# Nanobody variants against a molybdopterin synthase subunit

The target was the molybdopterin synthase sulfur carrier subunit from Planctomycetota.

Target sequence: MGRVADEGIMLQVKLFAQARQLAGSTQIELPWSDGQNVSRLKTELGQRCPALVPLIPSLLVAINNVYAANEAEIRCSDEVACFPPVSGG

Starting nanobody, numbered sequentially along the chain: QVQLQESGGGLVQAGGSLRLSCAASGSSLSAYTMGWYRQAPGKEREFVAAIRIDGSTEYADSVKGRFTISRDNAKNTVYLQMNSLKPEDTAVYYCAVIYIPGEPYTYWGQGTQVTVSS

The two are predicted to dock like this:
Amino acid sequence: MGRVADEGIMLQVKLFAQARQLAGSTQIELPWSDGQNVSRLKTELGQRCPALVPLIPSLLVAINNVYAANEAEIRCSDEVACFPPVSGG
Amino acid sequence: QVQLQESGGGLVQAGGSLRLSCAASGSSLSAYTMGWYRQAPGKEREFVAAIRIDGSTEYADSVKGRFTISRDNAKNTVYLQMNSLKPEDTAVYYCAVIYIPGEPYTYWGQGTQVTVSS
């Protein structure tokens, strides 16, 4: 669930394990717009959190607790979480 | 397509300084968040420093107070000033474009070797 009024809709993205450690935060806000997907989310993560950039190609993304492919659509009301891969964490 | 070329690496004694440069062609750096990363043999590439479009900067904890990232938009170049170098700073250093509007990928330079001898 994002903030609406002044800045458009913002998506809350939860970060776990190595992703949380590298980002220094348990979650971040990213802009949401119609047509948002996992691939664009990963690009925006890299801009917001440059420390995550080397991890992003292998980063796993779950939408509403279900792992999603890069092409998967993200709706403004979705819960989004990011995890490093188990062996590379 | 943006192309990046790093320069300024070399061999330096511990405690010394180097200044790395990253010249861009194909697009203006003023439109991008730029970063420096490094990779030592047998290790994964790790974050060093970034400078955003608005000029705000971020550093890895291991280099804070010793390294400074800066940008000269007129020369289309990003710099990494590395002071108080330690042997553990030895690595290939890469310049990167982290965000390009309309493109979801990070673009990397070819890298420049920095070797710090004790």
């Amino acid at each position: 669930m994002g903030r609406v009024a002044d800045e458009g809709i913002m998506l809350q993205v939860k970060l776990f394990a190595q992703a949380r450690q590298l980002a220094g935060s348990t979650q971040i806000e990213l802009p949401w717009s119609d047509g948002q997907n996992v691939s664009r989310l990963k690009t925006e993560l890299g801009q917001r959190c440059p420390a995550l950039v080397p991890l992003i190609p292998s980063l796993l993304v779950a939408i509403n607790n279900v792992y999603a492919a890069n092409e998967a659509e993200i709706r403004c009301s979705d819960e989004v979480a990011c995890f490093p891969p188990v062996s590379g964490g | 397509q943006v192309q990046l070329q790093e320069s300024g690496g070399g061999l330096v004694q511990a405690g010394g300084s180097l200044r790395l440069s990253c010249a861009a062609s194909g697009s203006s750096l003023s439109a991008y968040t730029m970063g420096w990363y490094r990779q030592a043999p047998g290790k994964e590439r790790e974050f060093v420093a970034a400078i955003r479009i608005d000029g705000s900067t971020e550093y890895a904890d291991s280099v804070k107070g010793r390294f400074t990232i800066s940008r000269d938009n007129a020369k289309n170049t990003v710099y990494l000033q590395m002071n108080s170098l330690k042997p553990e700073d030895t690595a290939v250093y890469y310049c990167a474009v982290i965000y390009i509007p309309g493109e979801p990928y990070t673009y990397w330079g070819q890298g420049t070797q920095v070797t710090v001898s004790s």

All structures and binding effects described here were computed, not measured.

## 1. R52I + I98L

The binder's R52, in CDR2, hydrogen-bonded to the backbone of target R48 and lay against P50. Its I98, in CDR3, rested on target G46 and V53. The variant ranked far lower than the starting design and could not be placed reliably. Isoleucine has no side-chain hydrogen-bond donor, which may have mattered, although leucine also reshaped position 98.

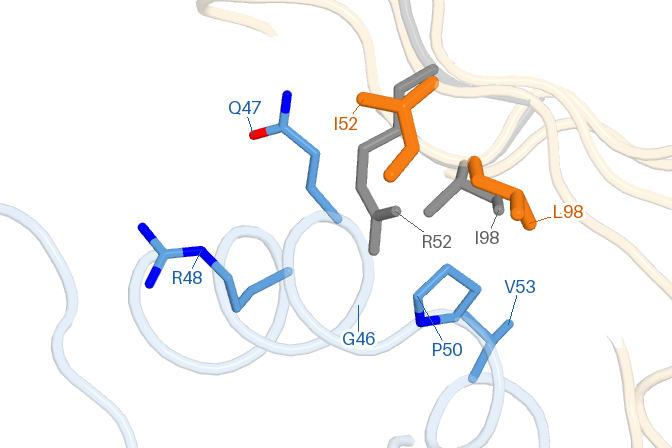
R52I + I98L laid onto the earlier pose near target G46, R48, P50 and V53, with old side chains gray, new ones orange and target residues blue. Each close-up shows one of several predicted models, with close polar atoms joined by dashes; the text goes by what most predictions agree on, which may be fewer bonds.

## 2. R52Y + E58L

Both replacements removed charged CDR2 residues that touched target P50, with R52 also bonding to target R48. The result was far inferior by the score, and its pose was uncertain. Tyrosine can donate a hydrogen bond, but its rigid ring may not reproduce arginine's reach.

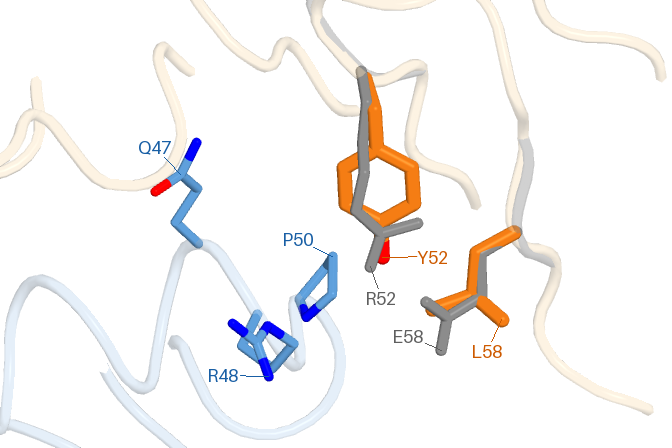
R52Y + E58L superimposed on the earlier pose, beside target Q47, R48 and P50.

## 3. R52K + I98V

These conservative replacements altered the arginine bonded to target R48 and the isoleucine against target G46 and V53. The modelled interface deteriorated. Valine kept both neighbours, and lysine still touched target P50, but the backbone hydrogen bond was gone. Positive charge alone was apparently no substitute for arginine's guanidinium group.

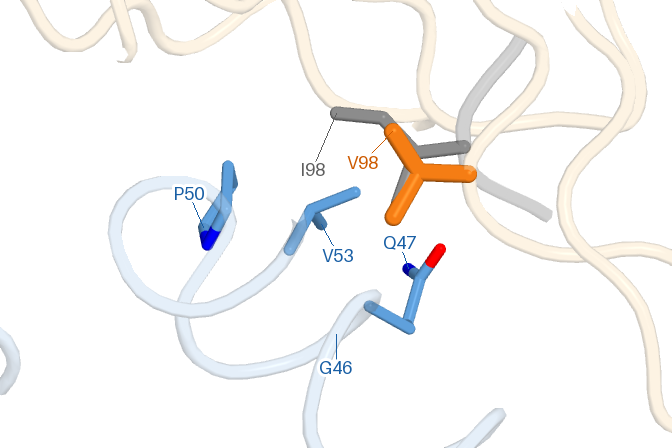
I98V with target G46, Q47, P50 and V53.

## 4. R52Q + Y99D

Binder R52 had bonded to target R48, while Y99, in CDR3, had leaned on target T43 and Q47. This pair ranked lower and gave no dependable pose. Shortening the donor at 52 or exchanging an aromatic ring for an acid could each have been responsible.

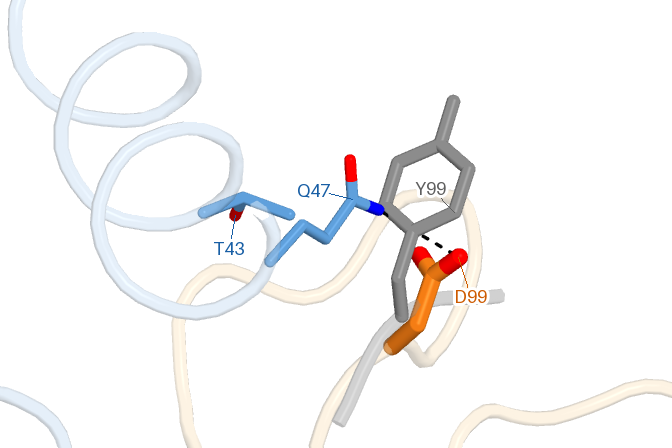
Y99D near target T43 and Q47.

## 5. A50I + I98Q

The binder's small A50, in CDR2, sat against target P50, and its I98 covered target G46 and V53. The modelled interface deteriorated sharply, leaving the placement unresolved. Isoleucine may have crowded the proline, and glutamine brought a polar amide to a greasy patch.

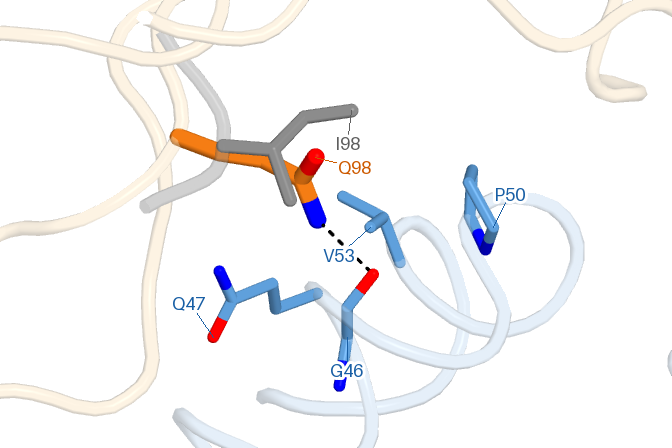
I98Q beside target G46, Q47, P50 and V53.

## 6. A50P + R52N

Binder A50 and R52 both met target P50, and the arginine also reached the backbone of target R48. The variant ranked far lower, with no trustworthy arrangement of the complex. Proline could have distorted the binder's strand, while asparagine was probably too short to replace arginine.

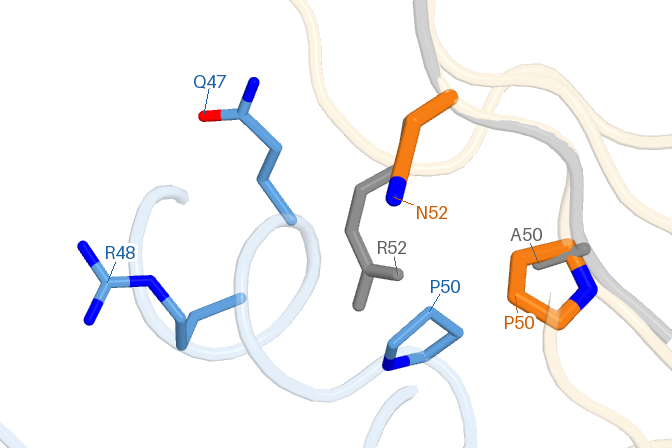
A50P + R52N laid onto the earlier pose, with target Q47, R48 and P50.

## 7. R52M + T106G

The arginine bonded to target R48 was replaced together with CDR3's T106, which touched target V53. By the score the variant was far inferior, and its position was uncertain. Methionine is long but cannot donate that bond, and glycine leaves no side chain to cover the valine.

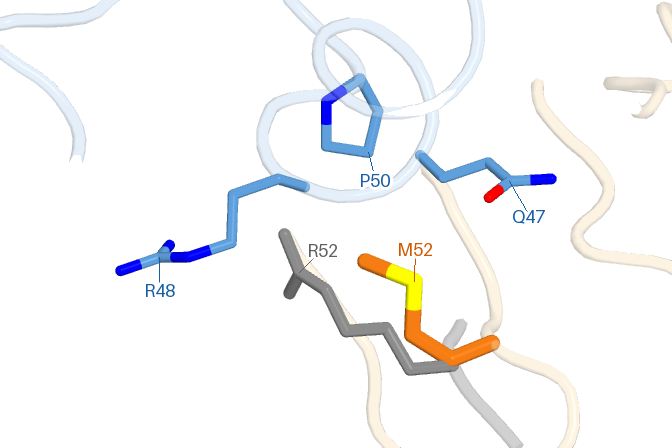
R52M near target Q47, R48 and P50.

## 8. I98W + Y99H

These CDR3 neighbours had covered target G46 and V53 (from I98) and T43 and Q47 (from Y99). The pair ranked far lower and yielded no reliable pose. Tryptophan may have been too bulky for its site, but its effect could not be separated from histidine's.

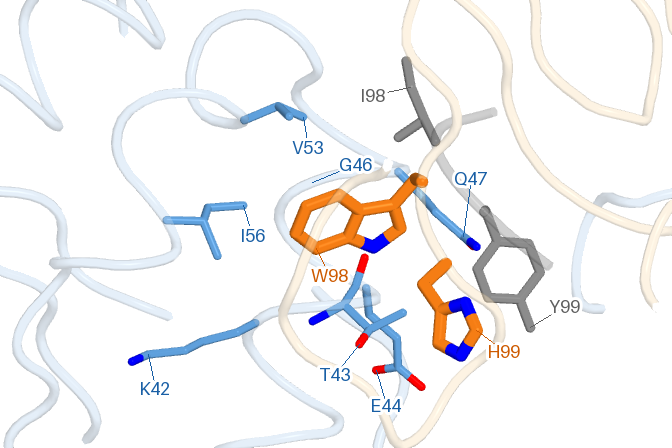
I98W + Y99H among target T43, G46, Q47 and V53.

## 9. T33I + Y99H

Binder T33, in CDR1, only grazed target Q47, while Y99 lay against target T43 and Q47. The modelled interface improved, and this variant became the running best.

I33 now rested on target Q47, and H99 both touched and hydrogen-bonded to it, although binder I98 lost contact with target G46. Glutamine offers a carbon stem for packing and an amide for bonding, which plausibly suited this pair. Histidine's presence here also pointed to tryptophan as the likelier problem in variant 8.

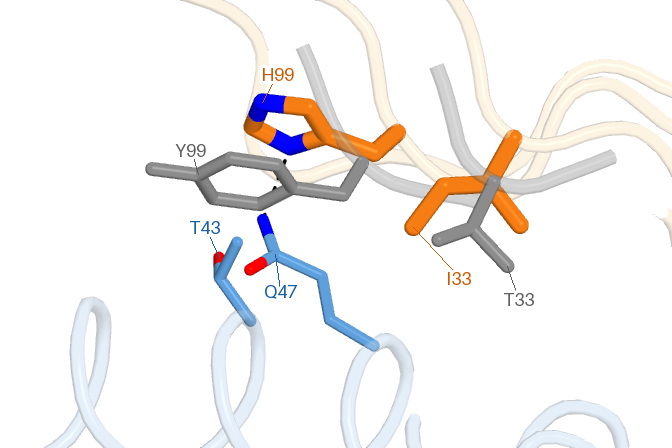
T33I + Y99H with target T43 and Q47.

## 10. R52L + I98L

In the running best, R52 bonded to the backbone of target Q47 and R48, and I98 lay against target P50 and V53. Replacing both was far inferior by the score and left the pose in doubt. As in variant 1, the loss of arginine's hydrogen bonding was a likely cause.

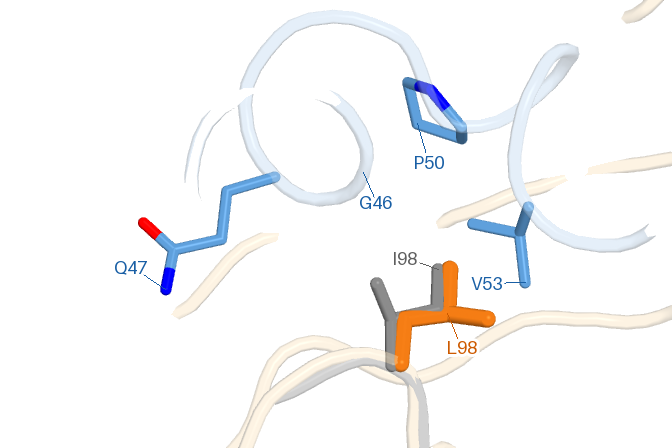
I98L superimposed on the earlier pose, near target G46, Q47, P50 and V53.

## 11. I100T + P101I

Neither of these CDR3 residues had any lasting contact with the target. The variant ranked higher, and both replacements were carried forward.

The new side chains merely brushed target T43, but their neighbours gained contacts. The backbone of binder G102 bonded to target T43, E103 bonded to target N70, and Y105 settled against target K42. Removing proline's constraint or adding threonine's polarity may have let the loop rearrange.

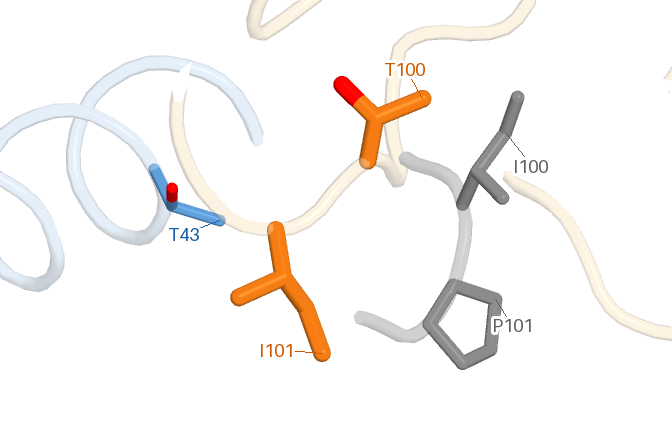
I100T + P101I beside target T43.

## 12. T100S + Y105E

Binder T100 lightly touched target T43, whereas Y105 lay across target K42, T43 and I56. The modelled interface deteriorated. S100 grazed target T43 and Q47, E105 found no stable partner, and the hydrogen bonds from binder G102 and E103 disappeared. The ring may have supported this loop arrangement in a way glutamate could not, even with a target lysine nearby.

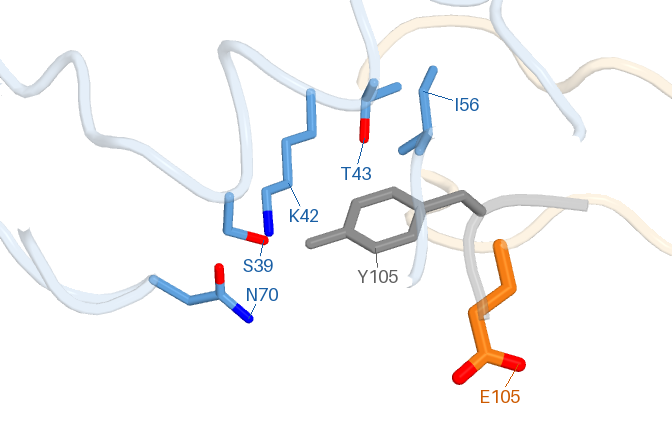
Y105E near target K42, T43, I56 and N70.

## 13. H99Y + T106N

By now binder H99 only skimmed target Q47, and T106 still touched target V53. The variant was inferior to the running best by the score. Y99 made a backbone hydrogen bond with target Q47 and N106 kept the valine contact, but the binder lost the G102 and E103 bonds and Y105's contact with target K42. Either replacement might have shifted the loop.

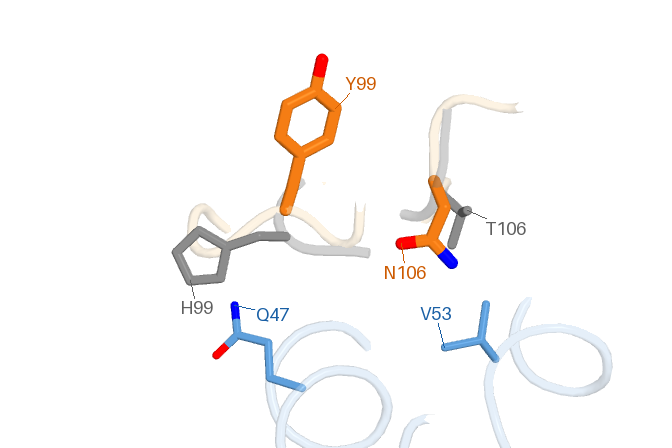
H99Y + T106N with target Q47 and V53.

## 14. H99S + G102D

Binder H99 had slight contact with target Q47, and G102 bonded through its backbone to target T43. This pair ranked higher and became the running best.

S99 formed a backbone hydrogen bond with target Q47, and binder I101 came to rest on target R40 and T43. D102 had no steady partner, E103 lost its bond to target N70, and Y105 left target K42 and T43. The loop seemed to have traded one set of contacts for another, though the contacts alone did not explain the gain.

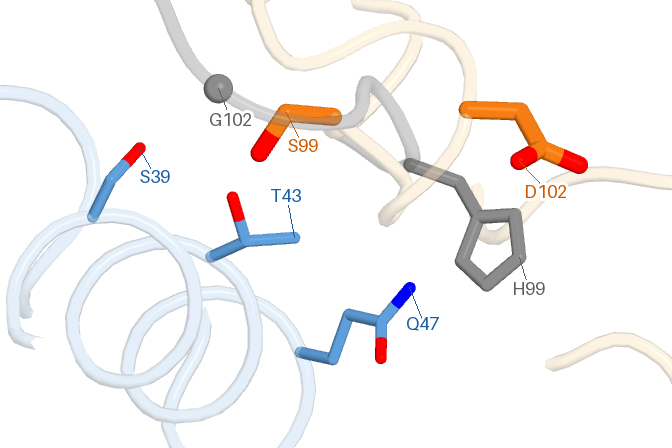
H99S + G102D near target S39, T43 and Q47.

## 15. R52M + S99Y

Binder R52 bonded to the backbone of target Q47 and R48, and S99 also bonded to that glutamine. The modelled interface deteriorated greatly, and the binder could not be positioned with confidence. Tyrosine had been tolerated at 99 before, so losing arginine was the stronger suspect.

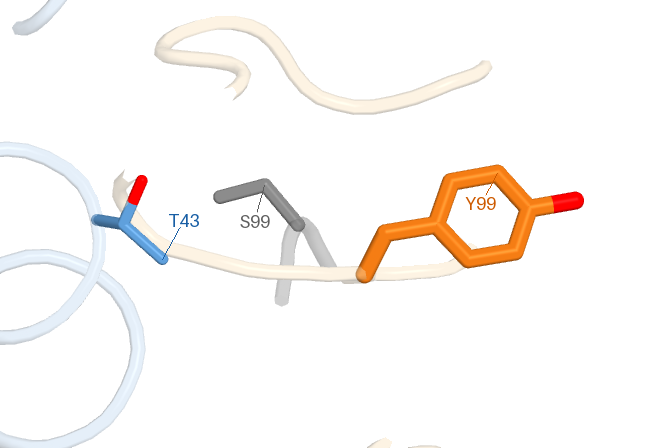
S99Y laid onto the earlier pose, beside target T43.

## 16. S30I + T100I

Binder S30, in CDR1, had no persistent target contact, and T100 just brushed target T43 and Q47. The variant ranked far lower, without a dependable pose. Such faint contacts did not explain so large a drop, and altered loop shape was only a possibility.

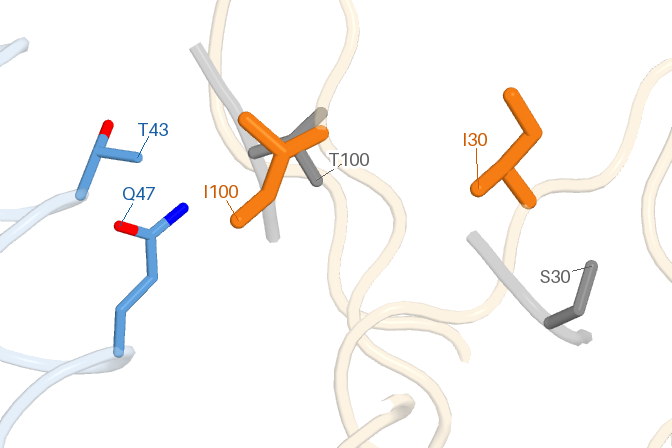
S30I + T100I with target T43 and Q47.

## The best design and what the target favors

Variant 14 was the best overall. It differed from the start by T33I + Y99S + I100T + P101I + G102D, ranked far higher, and had a confidently predicted interface.

Final sequence: QVQLQESGGGLVQAGGSLRLSCAASGSSLSAYIMGWYRQAPGKEREFVAAIRIDGSTEYADSVKGRFTISRDNAKNTVYLQMNSLKPEDTAVYYCAVISTIDEPYTYWGQGTQVTVSS

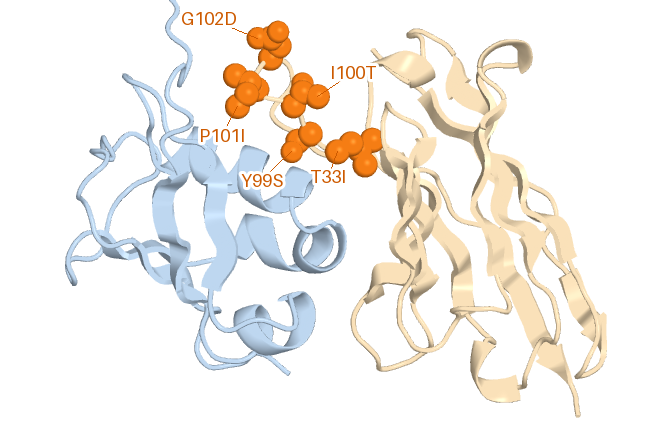
The whole final complex, with the target pale blue, the binder pale orange and side chains that differ from the start as orange spheres.

The predictions favor close packing around the target's helical P50, A51, V53 and P54. Binder A50, E58 and framework F47 met the first proline, with F47 also touching target A51, while I98, T106 and W108 covered target V53. Binder Y37 bonded to the backbone of target P50 and touched V53 and P54. Farther away, binder E44 bonded to target Q18. The framework residues were never varied.

The clearest preference was for arginine at binder position 52, bonding to the backbone of target Q47 and R48. Every variant lacking it ranked lower, although each carried a second replacement. The predictions also favor isoleucine at 33 and 98 against target Q47, serine at 99, threonine at 100, and isoleucine at 101 against target R40 and T43.

The replacements to avoid, by these predictions, are any loss of R52, bulk or proline at binder position 50, and large or polar side chains at 98. Because replacements always came in pairs, these preferences remain inferences.